# Fitting a nanobody to the helices of FliS

How does a protein grip a surface where oily side chains lie right beside charged ones? It has to cover the first kind without stripping water from the second and leaving them unpartnered. That is the problem posed by this largely helical site on FliS, a flagellar export chaperone from Enterococcus.

Target sequence: MKMYQKKPDQYLKNQVMSASPNKLIEMLMEAGIKNIRLGVLALEMKQVVKAGEYFIKAQDIVSELRYSINSEIESEIPDQLIQLYDFMYNQLVIGNVDQDIQVLQDVQKMLTELLETWKELTEQQ

Starting nanobody: QVQLVESGGGLVQPGGSLRLSCAASGFPNGFSDAIAMGWFRQAPGQGLEAVAAIDLDGGVTLYADSVKGRFTISRDNSKNTLYLQMNSLRAEDTAVYYCAATTNKYYTSIYYLDYWGQGTLVTVSS

Co-folded model of the target and the binder:
């Protein structure tokens, strides 16, 4: 018997009643992409403070995605995904500080491609 | 073929209101292909200015400082239409107004919008 503990059922009931676990990860990715998109648009419209708020939200979402990875799976995939999220997080920080739209758009592309792969893998029937 | 067609421009007095519409058609998977849309304007002898932008779900809107509090962008995905409600109009709002959209999920930029309308003239004058 391992030391794994059942989490409080109230927390899990809310998640089950509203969306599946795979759908919840999908929604986080979509929210991350949305915040990057809005931050870039805000920067282009010269609204630096508002852009920063969006990029910080995107950083928080990428961090949540990164720490949701099950590293117990015996595969290179969890470690590669952790490295990818860590890279995205760092690039969001750098792009926000430098107001570097190209860096931020590259993260938007990366996360969008990841979302499409996630949907493909989780929607296979 | 994607088409964006603006309407609702015209002559209006200072302090007046106009509502611009942008009817969209021809997106392969429908209007939801328009990941971001915006209104832009160009006054005579001036460069193009981004006025307002809106994302796919309509939940987030962005405005140029010059129009905040006076203009409201919205999109009705059931009618394939983007709107710009313009209140408290001023002479400096006189311009040709353009609707634009991008379908590019990977890169969003007001400098790389894929589709543009032909424009509608708004004249604010006594």

All structures and outcomes here are computational predictions, and none comes from an assay. Each candidate carries one substitution and is compared with the parent, the best design up to that point. Residues are numbered sequentially along each chain, not by an antibody scheme.

## Y107R

Is the Y107R candidate a stronger binder than the starting design?

Result: Yes, it is predicted to be far stronger. In the binder's CDR3 loop, Tyr107 rests against the target's Gln105. Arginine keeps that contact and also reaches target Asp106, forming a salt bridge. The charge pair probably outweighs the loss of a hydrogen bond to target Thr112 and some packing on target Leu41. This candidate becomes the parent.

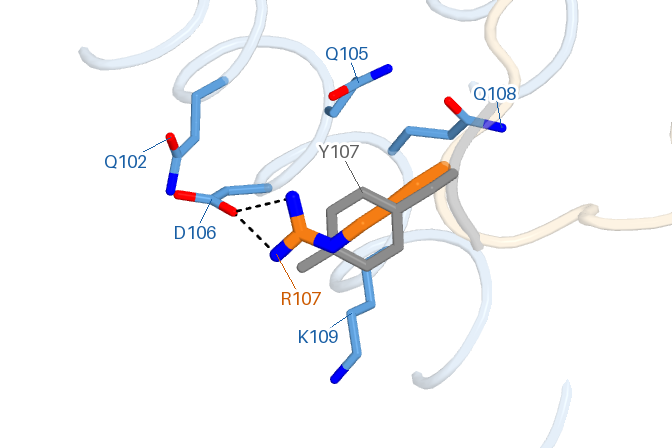
Y107R near target Gln105 and Asp106, with the old side chain in gray, the new one in orange and target residues in blue. Each close-up shows one of several predicted models, with close polar atoms joined by dashes; the text goes by what most predictions agree on, which may be fewer bonds.

## A36V

Consider A36V: does binding to the target drop?

Result: No, predicted binding holds steady. Ala36 in CDR1 only grazes the target's Leu41, whereas the larger valine lies against both Leu41 and Arg37. Elsewhere a hydrogen bond to target Thr112 returns, but binder Arg107 loses its packing on target Asp106. These changes may cancel out, and the parent is kept.

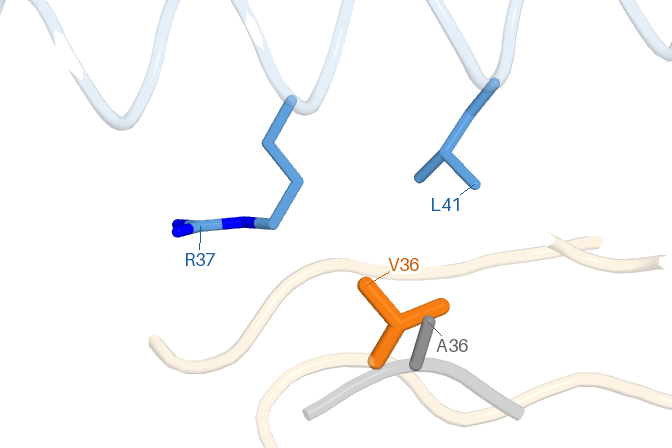
A36V beside target Arg37 and Leu41.

## R107T

Does R107T give this binder better affinity than the parent has?

Result: No, its computed affinity is far poorer. Threonine is short and neutral, so it cannot reproduce arginine's salt bridge to target Asp106. No reliable bound structure emerges for this candidate, which leaves the cause of so large a fall uncertain.

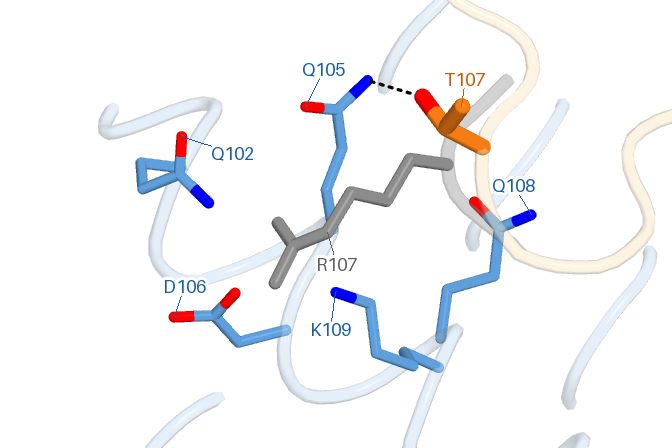
R107T with target Gln105, Asp106 and Lys109.

## S109H

Is the S109H candidate a stronger binder?

Result: No, it is expected to be much weaker. Ser109 in CDR3 hydrogen-bonds to target Glu44. Histidine does so too, and adds a hydrogen bond and packing with target Gln105. However, binder Ile35, Arg107 and Thr108 all lose contacts, suggesting that the bulky ring fits only by displacing the rest of the interface.

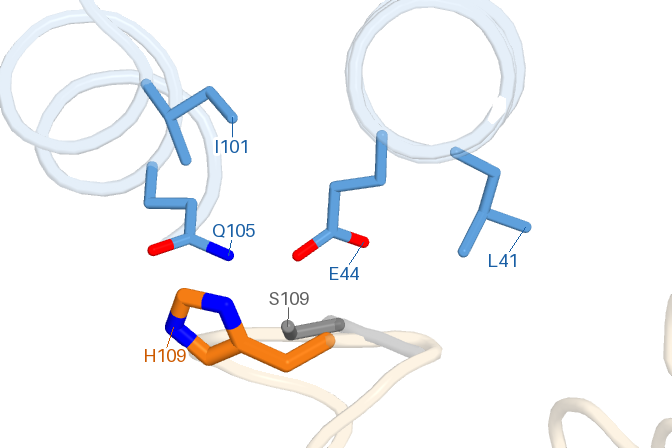
S109H near target Glu44 and Gln105.

## R107K

Judge R107K: does binding drop?

Result: Yes, modelled binding drops. Like arginine, lysine touches target Gln105 and forms a salt bridge with Asp106, but it no longer packs against that aspartate. Arginine's broad, flat guanidinium group seems to offer something beyond positive charge.

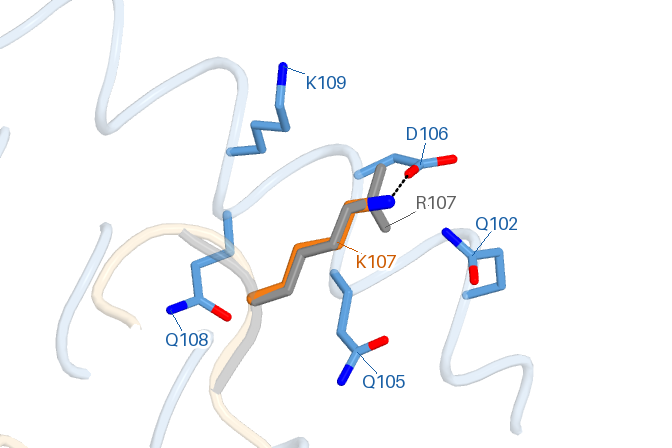
R107K with target Gln105 and Asp106.

## V60F

Does V60F improve on the parent's affinity?

Result: No, predicted affinity is poorer. Val60 in CDR2 sits against the target's Leu38 and Tyr54. Phenylalanine keeps both and extends to target Leu41. Extra hydrophobic contact would usually help, so the contacts alone do not explain the decline.

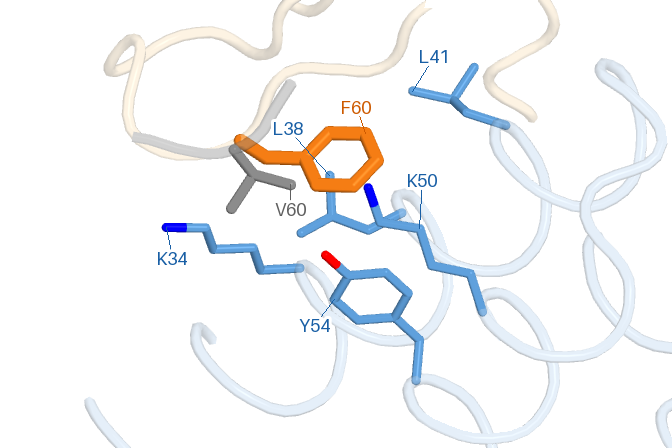
V60F near target Leu38, Leu41 and Tyr54.

## Y106D

Does Y106D make a stronger binder?

Result: No, the prediction is a far weaker one. Tyr106 in CDR3 spreads across target Lys109, Thr112, Glu113 and Glu116, hydrogen-bonding to Glu116 and, backbone to backbone, to Lys109. The aspartate candidate cannot be placed on the target with confidence. It plausibly suffers both from losing the ring and from bringing a negative charge toward the glutamates.

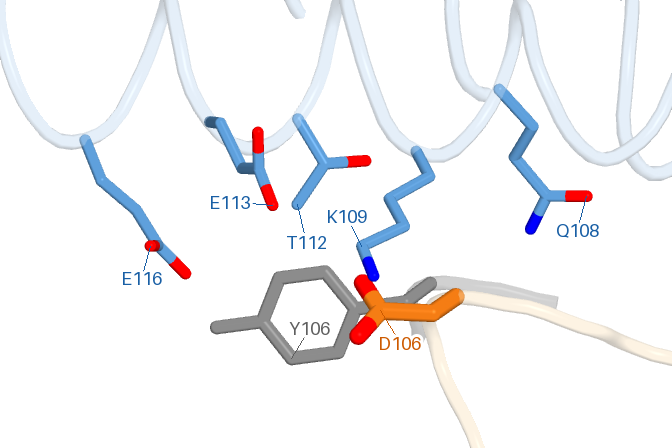
Y106D with target Lys109, Thr112, Glu113 and Glu116.

## L62H

With L62H, does binding drop?

Result: Yes, computed binding drops sharply. Leu62 in CDR2 nestles among the target's Leu41, Ala42, Met45 and Lys50, a mostly nonpolar setting. Histidine's polar ring is probably costly to bury there, although the modelled complex is too uncertain to show its contacts.

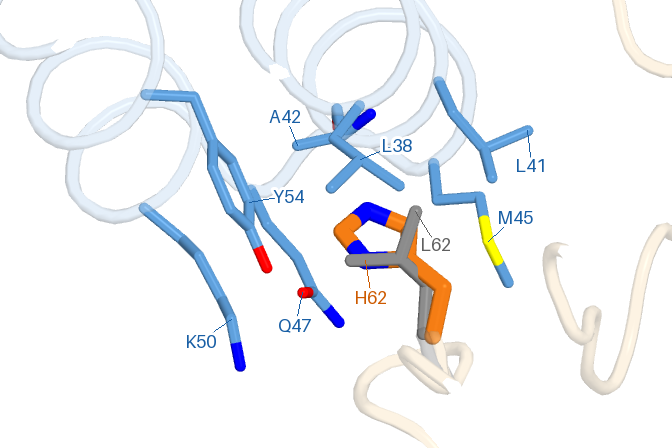
L62H among target Leu41, Ala42, Met45 and Lys50.

## L62Y

Does L62Y give better affinity than the parent has?

Result: No, expected affinity is far poorer, and again no dependable binding geometry is found. Tyrosine is larger and flatter than leucine and ends in a hydroxyl. Taken with histidine, it suggests that the patch around target Leu41 and Met45 prefers a branched aliphatic side chain to a ring bearing polar atoms.

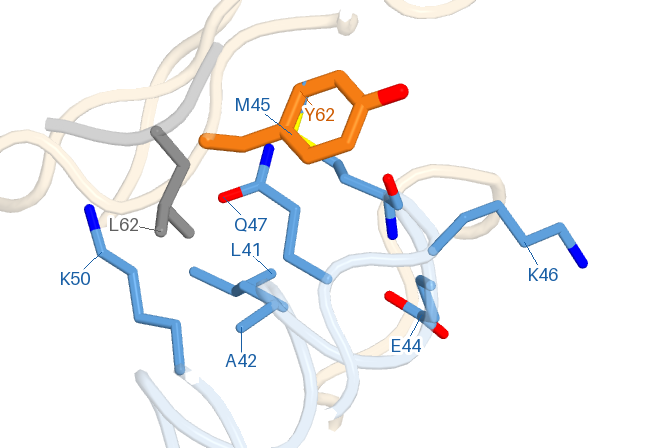
L62Y, laid onto the parent's pose, near target Leu41, Ala42, Met45 and Lys50.

## K105H

Is the K105H candidate a stronger binder?

Result: No, it is predicted to be weaker. The binder's Lys105, in CDR3, lies along target Thr112 and forms a salt bridge with Glu116. Histidine keeps a backbone hydrogen bond to target Gln108 and adds one to Thr112, but gives up lysine's side-chain contacts, probably because it is shorter and mostly uncharged. Binder Arg107 also loses its packing on target Asp106.

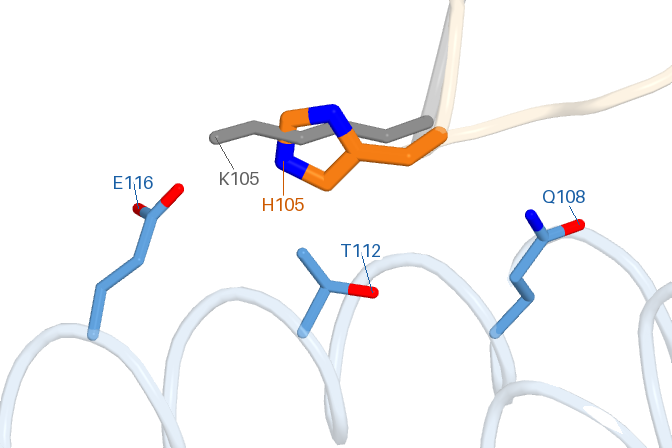
K105H with target Gln108, Thr112 and Glu116.

## I110L

Consider I110L: does binding drop?

Result: No, modelled binding climbs. Ile110 in CDR3 touches target Glu44 and Met45, and its backbone hydrogen-bonds to Glu44. Leucine preserves all this and also reaches target Leu41, though binder Val60 loses touch with target Tyr54. Since leucine and isoleucine are isomers, the gain likely reflects shape, with the branch now farther from the backbone. This candidate becomes the parent.

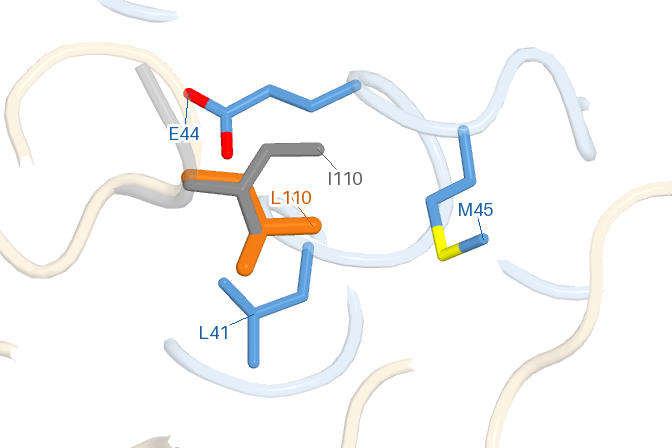
I110L beside target Leu41, Glu44 and Met45.

## V60S

Does V60S improve on the parent's affinity?

Result: Yes, predicted affinity is better. Serine touches target Leu38 just as valine does, and elsewhere in CDR2, Asp55 gains a salt bridge with target Arg37. A smaller side chain may let the loop settle more favorably, an idea that also fits the decline with phenylalanine. V60S is carried forward with Y107R and I110L.

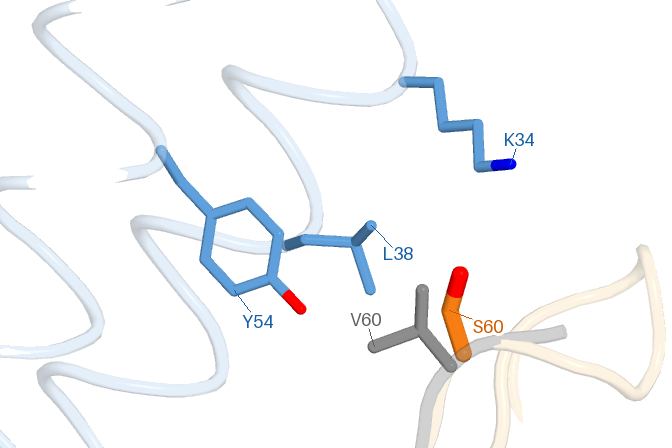
V60S near target Lys34, Leu38 and Tyr54.

## D55Y

Is the D55Y candidate a stronger binder?

Result: No, it is expected to bind about as well. The binder's Asp55 pairs with target Arg37 and touches Leu38. Tyrosine trades the salt bridge for a hydrogen bond and lies against target Lys34, Arg37 and Leu38, while CDR3 gains hydrogen bonds to Arg37 and Gln108. The exchange appears even, and the parent stays.

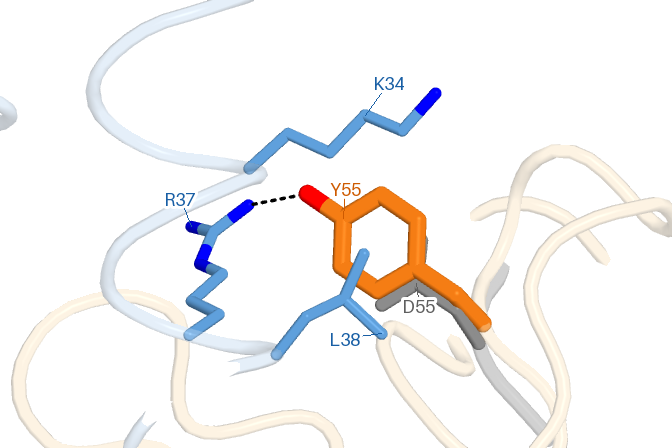
D55Y with target Lys34, Arg37 and Leu38.

## N29G

Judge N29G: does binding drop?

Result: No, computed binding holds steady. Neither asparagine nor glycine makes lasting contact with the target from this CDR1 position, which probably explains the indifference. The parent keeps Asn29.

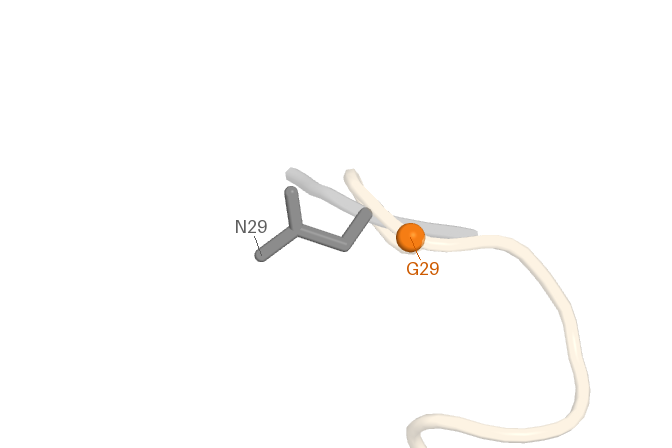
N29G, with no target residue close enough to be drawn.

## R107E

Does R107E give better affinity than the parent has?

Result: No, modelled affinity is poorer. Glutamate still leans on target Gln105, but the salt bridge to Asp106 gives way to a close approach of like charges. A new hydrogen bond from binder Tyr111 to the backbone of target Glu44 apparently cannot compensate. Neutral threonine costs more, albeit in an earlier parent, so reach may matter here as well as charge.

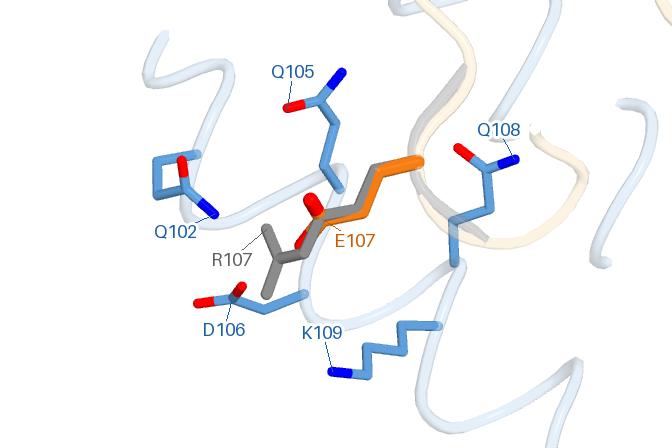
R107E near target Gln105 and Asp106.

## I35D

Does I35D make a stronger binder?

Result: No, it is predicted to be far weaker. Ile35 in CDR1 presses against target Arg37. Aspartate might seem a natural partner for arginine, yet it hardly makes contact and forms no salt bridge. Arginine also offers surface for nonpolar packing, and that appears to be what this position uses.

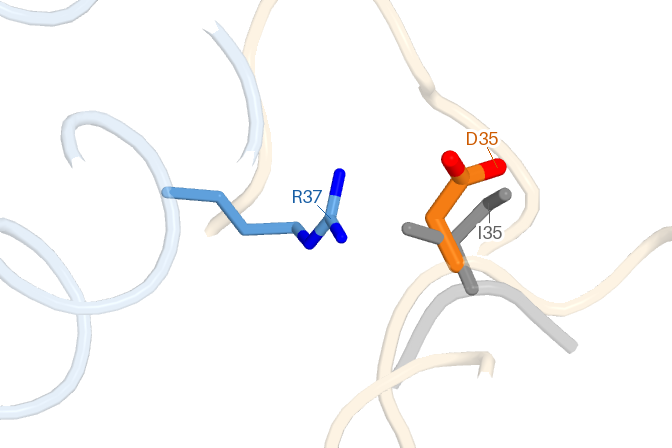
I35D beside target Arg37.

## D55M

With D55M, does binding drop?

Result: Yes, predicted binding drops. Methionine rests on target Arg37 and Leu38 but cannot keep aspartate's salt bridge. CDR3 gains hydrogen bonds to Arg37, while binder Thr61 loses its backbone bond to target Lys50. Because tyrosine is tolerated here, a direct polar link to Arg37 may matter more than the charge itself.

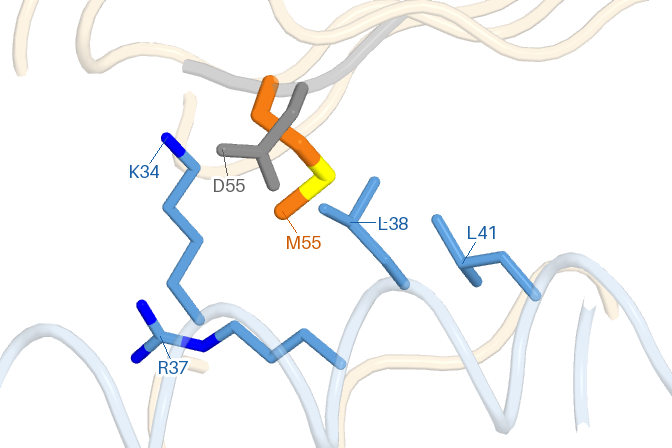
D55M with target Lys34, Arg37, Leu38 and Leu41.

## What FliS asks of a binder

The best design in the series is V60S/Y107R/I110L. It is predicted to bind far better than the start, with a confidently modelled interface.

Final sequence: QVQLVESGGGLVQPGGSLRLSCAASGFPNGFSDAIAMGWFRQAPGQGLEAVAAIDLDGGSTLYADSVKGRFTISRDNSKNTLYLQMNSLRAEDTAVYYCAATTNKYRTSLYYLDYWGQGTLVTVSS

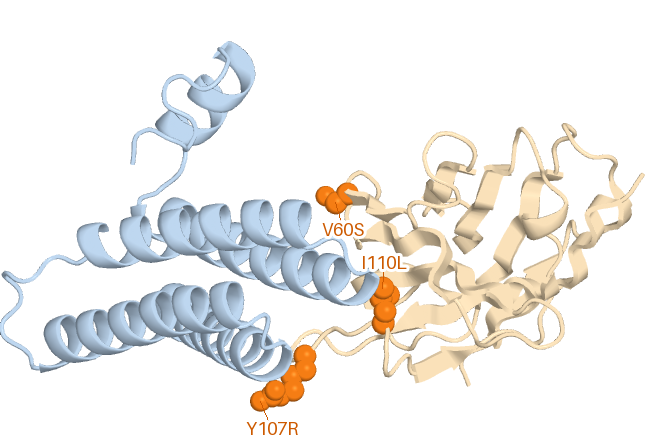
The final complex, with the target in pale blue, the binder in pale orange and the V60S/Y107R/I110L side chains as orange spheres.

On the target's nonpolar patch around Leu41 and Met45, the predictions favor leucine at binder positions 62 and 110. They also favor nonpolar Ile35 against target Arg37, and the broad ring of binder Tyr106 across the target helix from Lys109 to Glu116.

For the target's charged residues, they favor partners of the right reach and shape: arginine at binder position 107 for Asp106, lysine at 105 for Glu116, and aspartate or a hydrogen-bonding tyrosine at 55 for Arg37. Small serines fare best among the residues tried at binder positions 60 and 109.

The predictions argue against bulky rings at binder positions 60 and 109, polar rings at 62, histidine at 105, methionine at 55, and acidic side chains at 35, 106 or 107. Added contact alone does not reliably improve predicted binding, so judge each substitution by what happens across the whole interface.